# Mutations at the interface between a minibinder and a HicB family antitoxin

The target was a type II toxin-antitoxin system HicB family antitoxin from Coriobacteriia, or possibly one domain of it.

Target sequence: MSRYIYEVVLTPDEDQPGFFNVTVPELDGCYTFGDGMTEALNMADDALKTFVAALLKFGDPIPEPTFGHKAPEGGMVIALSFETDASYIVDEVSPSEAAEMLGVSRPRVSHLIRDGILNAQKVAGETRITIDSIEAYLASPRKPGRPSKVSQEA

Starting binder sequence: MSRNRLFVLMLFFLRRIKRIKPRKNPEKMGRKAAKEFLKVLRRYEDEELFREAVGFVIRVLEKYPDSFDPEEIREIVEENR

Modelled complex:
Amino acid sequence: MSRYIYEVVLTPDEDQPGFFNVTVPELDGCYTFGDGMTEALNMADDALKTFVAALLKFGDPIPEPTFGHKAPEGGMVIALSFETDASYIVDEVSPSEAAEMLGVSRPRVSHLIRDGILNAQKVAGETRITIDSIEAYLASPRKPGRPSKVSQEA
Amino acid sequence: MSRNRLFVLMLFFLRRIKRIKPRKNPEKMGRKAAKEFLKVLRRYEDEELFREAVGFVIRVLEKYPDSFDPEEIREIVEENR
Repeated sequence: MSRYIYEVVLTPDEDQPGFFNVTVPELDGCYTFGDGMTEALNMADDALKTFVAALLKFGDPIPEPTFGHKAPEGGMVIALSFETDASYIVDEVSPSEAAEMLGVSRPRVSHLIRDGILNAQKVAGETRITIDSIEAYLASPRKPGRPSKVSQEA
Repeated sequence: MSRNRLFVLMLFFLRRIKRIKPRKNPEKMGRKAAKEFLKVLRRYEDEELFREAVGFVIRVLEKYPDSFDPEEIREIVEENR
């Protein structure tokens, strides 16, 4: 577990009094919201931990923080220091989430599990599919049309 | 754009949807999340990747029909033709 810091920008929502939109300048796509400042900041903490955990899990670069961002009118810029690691997001997704990521049906996901193509286990009564097996499935070349093969074998 | 970055954004989006679903105004917040996700993917200027991202968003949001109007989903997906 490591400590990170980023400034979050809270912008008042144009249509909902008291709501804030939250963005993170260094983390493109890290977005959340909240009803009131406290909820917005709690959601921002969770969003930051989640986004950085995902970057770590997939080996993406962690951007350097920058400071001194200007607050929008009626809004705020707050630096949030937090601890996270890849385990903040479990290494597994639900069968429904897998279907959404893969663009296939739930029964198809079940078929892929039974054939051992997707790796799954029960956790507290729920089926959880490993992200690594989803990645491997999506990376696998299919005949025809996928030129990339497992280069280690060639 | 790397496939790793697409998975980061997809996984993040799925976790955001779970956090906003039980809250007030889930349809508005889901739309905001979808717009941010698609806006990021559009910046990479990869049409095939963007179509994949659009399909993903539709599949996720269709599971919440009480939270999303079909017209709103269509609006999120359609940029300009």

However plausible they seem, all structures and binding effects described here were computed, not measured.

## Helix 1 and the adjoining loop

Trial 1 changed binder leucine 14 to lysine. The leucine had rested against target Glu97 and Met101. The mutation was predicted to be beneficial, and this design became the parent, the best so far, on which further trials were built. Lys14 formed a salt bridge with target Glu97, while binder Arg15 and Lys18 lost theirs. A positive side chain probably suited this acidic patch better than a hydrocarbon, despite the nearby target Arg128.

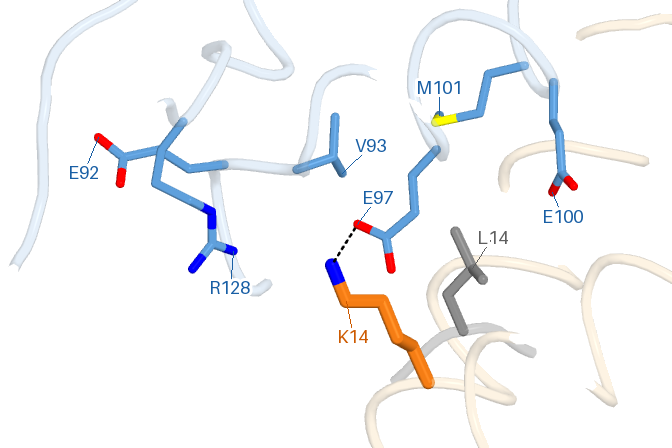
Leucine 14 to lysine near target Glu97, Met101 and Arg128, with the old side chain in gray, the new in orange and target residues in blue. In every panel, a dashed line is a polar contact in that particular model; the text follows the consensus of the predictions, so the two can differ.

In trial 2, binder arginine 16 was changed to tyrosine. The arginine had made a salt bridge with target Asp46 and a hydrogen bond with Thr32, and had touched Tyr31 and Ala47. Computed binding went down sharply. The tyrosine lay against target Tyr31, Thr32 and Phe33 but made neither polar interaction, suggesting that ring packing could not replace them.

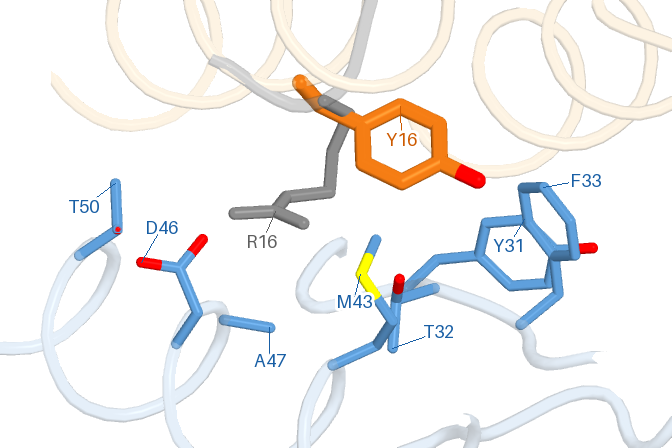
Arginine 16 to tyrosine, with target Tyr31, Thr32, Phe33 and Asp46.

Trial 3 combined binder phenylalanine 7 to tryptophan with asparagine 25 to leucine. The phenylalanine had contacted target Phe58, Met101 and Leu138, whereas the asparagine, in the loop, only grazed Gln16. The pair was predicted to destabilize the complex severely. Trp7 left target Phe58 and reached Ile131 and Ile134, and Leu25 met Phe33. The binder shifted, pulling its Val8 away from target Phe51 and Leu55. The larger ring may have displaced the helix, although the two mutations were not tested separately.

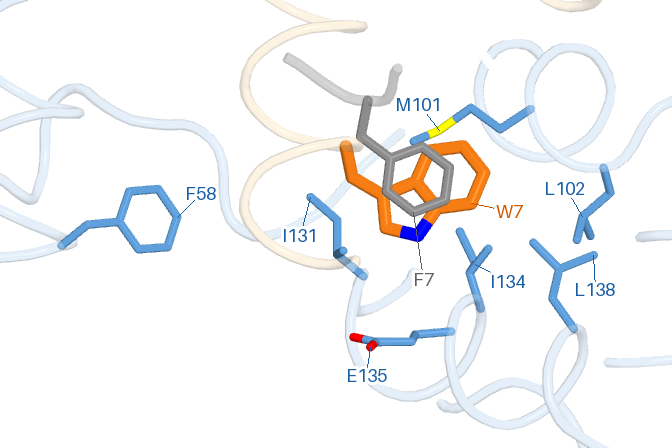
Phenylalanine 7 to tryptophan among target Phe58, Met101, Ile131, Ile134 and Leu138.

Trial 4 changed binder phenylalanine 7 to arginine and phenylalanine 12 to valine. The first had the contacts just described, and the second had spanned target Cys30, Tyr31, Ala47, Thr50 and Phe51. Together the mutations were predicted to be deleterious. Arg7 kept only target Phe58, and Val12 only Phe51. Lost hydrophobic packing was a likely cause, but the share of each position was unresolved.

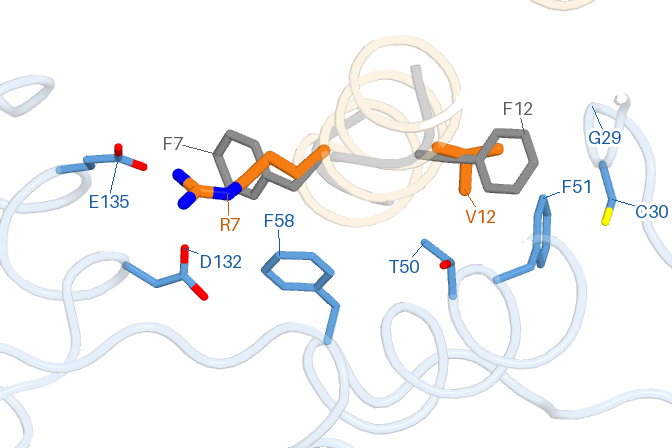
Phenylalanine 7 to arginine and phenylalanine 12 to valine, with target Cys30, Thr50, Phe51 and Phe58.

## Helices 2 and 3

Trial 5 paired binder alanine 33 to aspartate with phenylalanine 37 to tyrosine. The alanine had sat against target Tyr31 and hydrogen-bonded to it through the backbone, while the phenylalanine only brushed that residue. Computed binding fell steeply. No reliable binding arrangement emerged, so new contacts could not be assigned. A charged group may have been poorly accommodated so close to the target's ring.

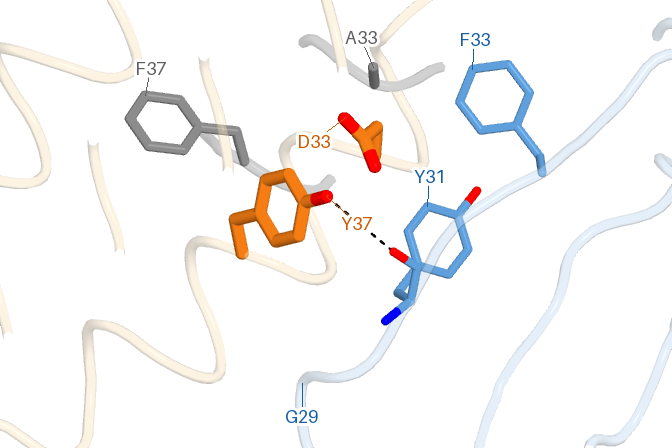
Alanine 33 to aspartate and phenylalanine 37 to tyrosine, near target Gly29, Tyr31 and Phe33.

In trial 6, binder phenylalanine 37, at the fringe of target Tyr31, was changed to leucine, and lysine 63, which formed a salt bridge with target Glu97, to phenylalanine. The combination was predicted to destabilize the complex. Leu37 made no consistent contact, and Phe63 scarcely reached target Ser96. Removing a positive charge from the acidic patch plausibly contributed.

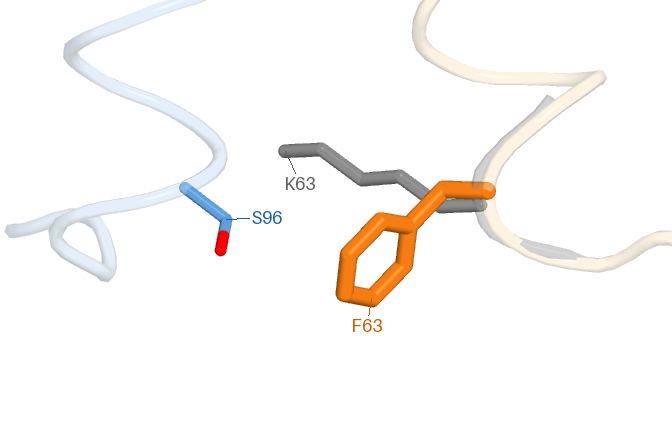
Lysine 63 to phenylalanine beside target Ser96, with the old binder superimposed on the new pose.

## Helix 1 along target Phe51 and Phe58

Trial 7 changed binder valine 8 to methionine and arginine 16 to asparagine. The valine had nestled among target Phe51, Ala54, Leu55 and Phe58, and the arginine had bonded to Thr32 and Asp46. Computed binding went down. In a shifted complex, Met8 touched target Ala54 and Ile89, while Asn16 hydrogen-bonded to the Tyr31 backbone and touched Phe33. The salt bridge to target Asp46 was lost, as in trial 2, though the altered packing at position 8 could also have mattered.

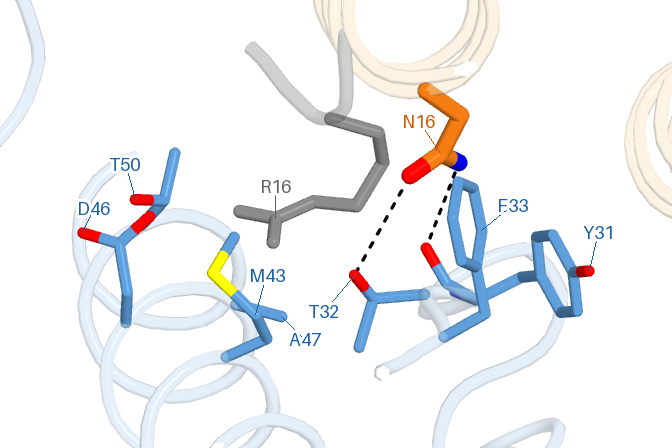
Arginine 16 to asparagine, with target Tyr31, Thr32, Phe33 and Asp46.

Binder leucine 9 to arginine and glutamate 36 to glutamine made up trial 8. The leucine had contacted target Phe51, and the glutamate Tyr31. The predicted effect was deleterious. Gln36 retained its contact, but Arg9 hydrogen-bonded to the backbone of target Asp28 instead. The binder moved, its Val8 losing target Phe51 and its Asn4 losing Phe58. The new hydrogen bond apparently did not repay the disturbed packing.

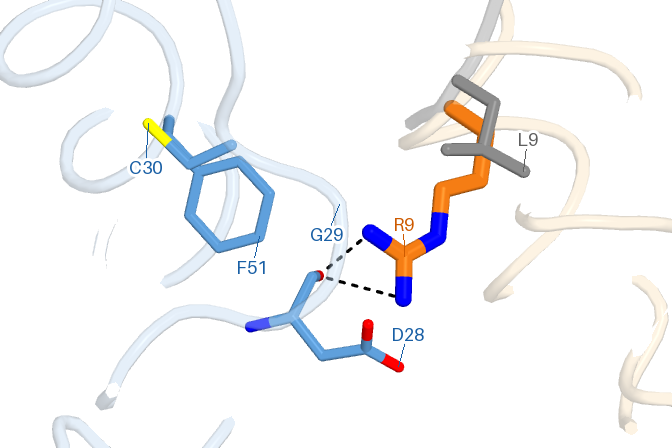
Leucine 9 to arginine, with target Asp28, Gly29, Cys30 and Phe51.

Trial 9 changed binder asparagine 4 to methionine and valine 8 to isoleucine. The asparagine had hydrogen-bonded to the backbone of target Phe58, which also bordered the valine's pocket. These mutations were predicted to be strongly destabilizing. The binder shifted again, with Met4 against target Phe58, Ile131, Asp132 and Glu135, and Ile8 against Phe58 and Ile89. Both larger residues tried at position 8 thus lost target Phe51 and Leu55, hinting at a pocket sized for valine, although each came with another mutation.

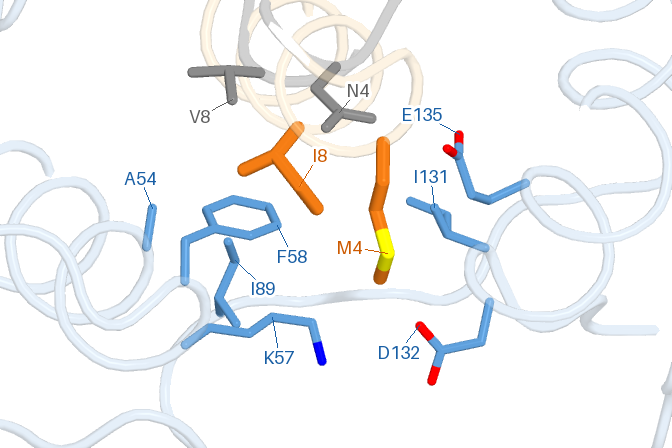
Asparagine 4 to methionine and valine 8 to isoleucine, with target Ala54, Phe58, Ile89, Ile131 and Glu135.

## Around target Glu97, Met101 and Tyr31

In trial 10, binder lysine 63, the helix 3 partner of target Glu97, was changed to arginine. The mutation was predicted to be neutral, and the parent was retained. Arg63 preserved the salt bridge while approaching the like charge of target Arg128. Either basic residue seemed adequate here.

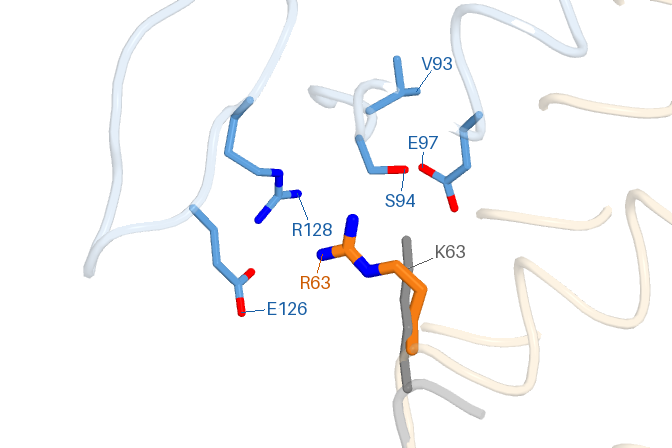
Lysine 63 to arginine, near target Glu97 and Arg128.

Trial 11 joined binder alanine 33 to glycine with glutamate 52 to lysine. The alanine had lain against target Tyr31, and the glutamate had only skimmed Glu100. A large drop in computed binding followed. Gly33 hardly touched target Tyr31, Lys52 found no lasting partner, and binder Arg59 lost a salt bridge to target Glu100. Glycine removes a methyl group and tends to loosen helices, which may have contributed, but its effect was not isolated.

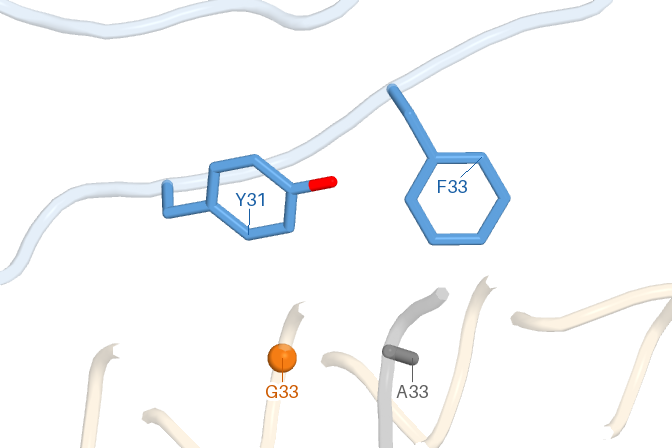
Alanine 33 to glycine, beside target Tyr31 and Phe33.

Trial 12 changed binder leucine 11 to methionine and asparagine 25 to aspartate. The leucine had touched target Phe58, Ile89 and Ile131, and the asparagine had been marginally in contact with Gln16. Computed binding was essentially unchanged, and neither mutation was kept. Met11 exchanged target Ile89 for Val93 and Met101, while Asp25 had no stable contact. The site at position 11 appeared to accept another flexible hydrophobic chain.

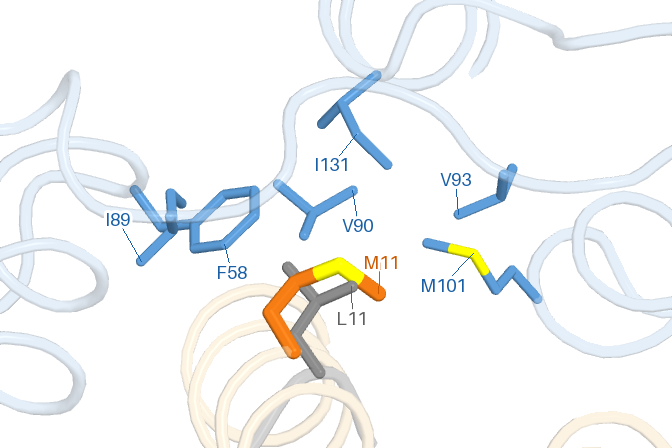
Leucine 11 to methionine among target Phe58, Ile89, Val93, Met101 and Ile131.

Binder methionine 10, which leaned on target Met101, was changed to tyrosine in trial 13. This mutation alone was predicted to be highly deleterious. The complex could not be modelled with confidence, so no contacts were available to explain the result. A rigid ring may not have fitted where methionine could bend.

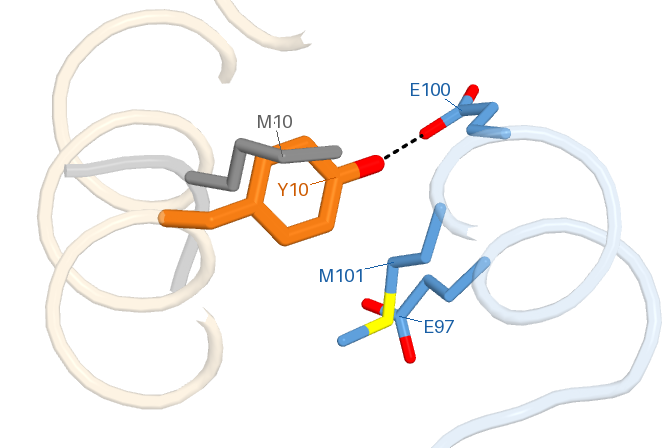
Methionine 10 to tyrosine, near target Glu97, Glu100 and Met101.

## The middle and start of helix 1

Trial 14 changed binder arginine 15 to leucine and serine 67 to glutamate. The arginine had formed a salt bridge with target Asp46 and touched Thr50, whereas the serine, in a loop, had no regular contact. The pair was predicted to stabilize the complex, and this design became the new parent. Leu15 packed against target Thr50 and Ile89, and Glu67 remained off the interface. Leucine probably extended the hydrophobic face of the helix while binder Arg16 and Arg19 still paired with target Asp46. An indirect contribution from Glu67 could not be excluded.

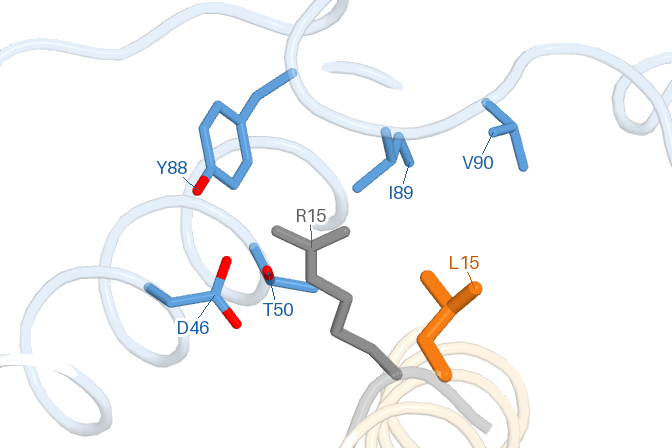
Arginine 15 to leucine, with target Asp46, Thr50 and Ile89.

Trial 15 combined binder asparagine 4 to lysine with phenylalanine 7 to asparagine. In this parent, Asn4 hydrogen-bonded to the backbone of target Phe58, and Phe7 contacted Phe58, Met101, Ile131, Ile134, Glu135 and Leu138. The predicted effect was neutral, so the parent stood. Lys4 lay along target Phe58, Gly59 and Asp60. Asn7 kept Phe58 and Met101 and hydrogen-bonded to the latter's backbone. These interactions may have offset the lost packing, so an aromatic residue at position 7 did not appear indispensable.

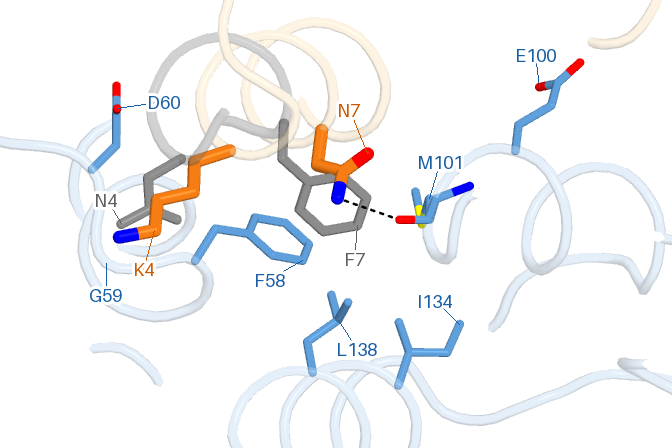
Asparagine 4 to lysine and phenylalanine 7 to asparagine, with target Phe58, Gly59, Asp60 and Met101.

## Helix 2 and the acidic surfaces

In trial 16, binder arginine 43, which made a salt bridge with target Asp28, was changed to phenylalanine. Computed binding went down markedly. Phe43 had no persistent contact, and binder Arg16 lost its hydrogen bond to target Thr32. The charge pair probably helped hold helix 2 in place.

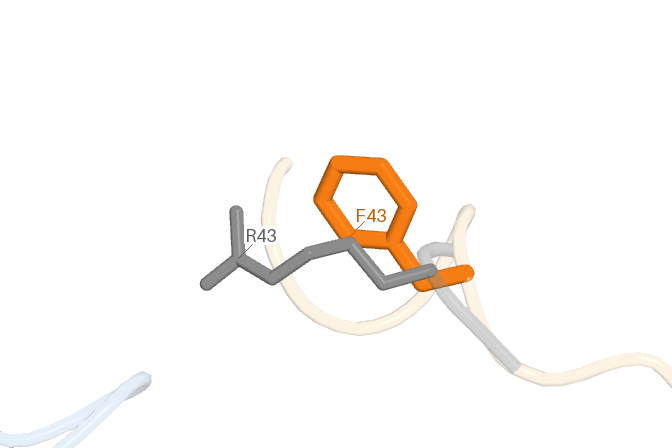
Arginine 43 to phenylalanine, with the old binder superimposed on the new pose and no target residue near enough to draw.

Trial 17 changed binder lysine 14 to arginine. The lysine had touched target Met101 and formed a salt bridge with Glu97. The exchange was predicted to be neutral and was not carried forward. Arg14 lacked that bridge and only glanced against target Val93 and Ile131. The contacts did not explain this tolerance, but positive charge near the acidic patch may have mattered more than a particular pairing.

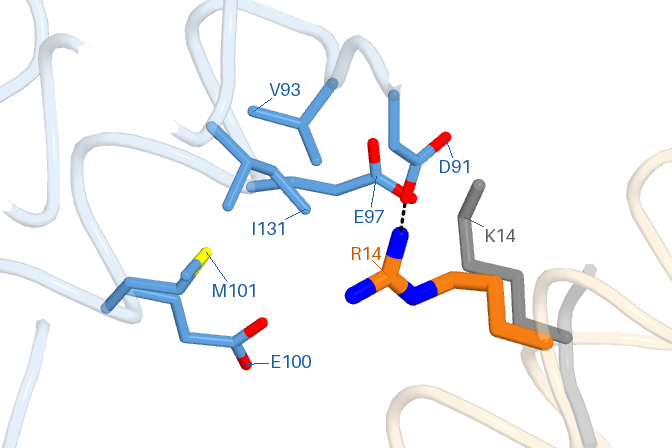
Lysine 14 to arginine, with target Val93, Glu97, Met101 and Ile131.

Trial 18 changed binder methionine 29 to glutamine and phenylalanine 56 to glycine. The methionine had contacted target Phe19 and Phe33, and the phenylalanine had covered Glu100 and Met101. The combination was predicted to be deleterious. Gln29 kept target Phe33 and hydrogen-bonded to Gln16 and Tyr31, but Gly56 lost contact, and binder Phe7 and Met10 parted from target Met101. Reduced nonpolar packing at either site could have been responsible.

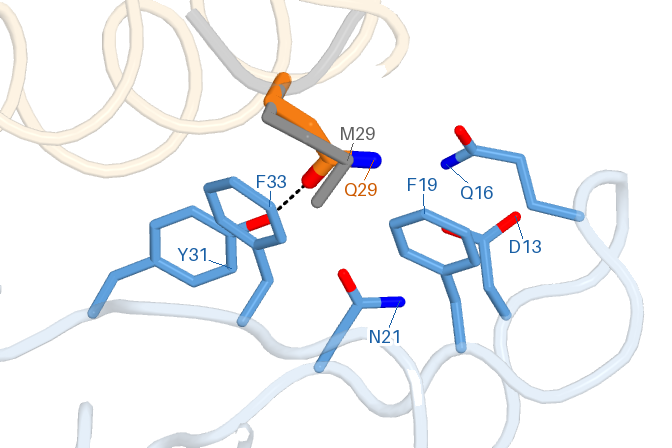
Methionine 29 to glutamine, with target Gln16, Phe19, Tyr31 and Phe33.

In trial 19, binder lysine 32 was changed to tyrosine. The lysine had formed a salt bridge with target Asp13 and lain against Tyr31. The mutation was predicted to destabilize the complex greatly. Tyr32 touched target Asn21 and Phe33 instead, and binder Arg16 again lost its hydrogen bond to target Thr32. As at positions 16 and 43, a ring seemed a poor substitute for a paired charge.

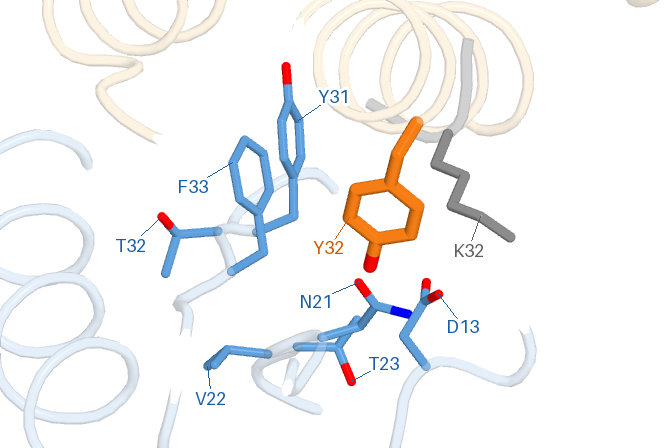
Lysine 32 to tyrosine, with target Asp13, Asn21, Tyr31 and Phe33.

## The interface as a whole

The best design came from trial 14 and carried leucine 14 to lysine, arginine 15 to leucine and serine 67 to glutamate. Its computed binding was far above that of the starting binder, and its interface was predicted with confidence.

Final binder sequence: MSRNRLFVLMLFFKLRIKRIKPRKNPEKMGRKAAKEFLKVLRRYEDEELFREAVGFVIRVLEKYPDEFDPEEIREIVEENR

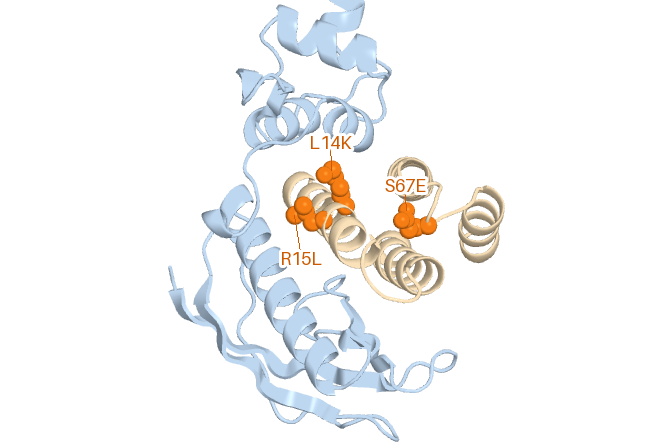
The final complex, with the target in pale blue, the binder in pale orange and side chains that differ from the start as orange spheres.

The predictions favored a hydrophobic face on helix 1, with binder Val8, Leu9 and Phe12 around target Phe51, leucine or methionine at position 11, and leucine at position 15 against target Thr50 and Ile89. Binder Met10 and Phe56 covered target Met101, Met29 met target Phe19 and Phe33, and Ala33 sat against target Tyr31. Several of these preferences rested on paired mutations and were correspondingly less certain.

Around this core, the predictions favored basic binder residues facing the target's acids: Arg16 at Asp46, Lys32 at Asp13, Arg43 at Asp28, and lysine or arginine at positions 14 and 63 near Glu97. The clearest changes to avoid were aromatic replacements at binder positions 10, 16, 32 and 43. More tentatively, the predictions disfavored enlarging Val8, shrinking Phe12 or replacing Ala33, as well as combinations that moved helix 1 from its modelled position.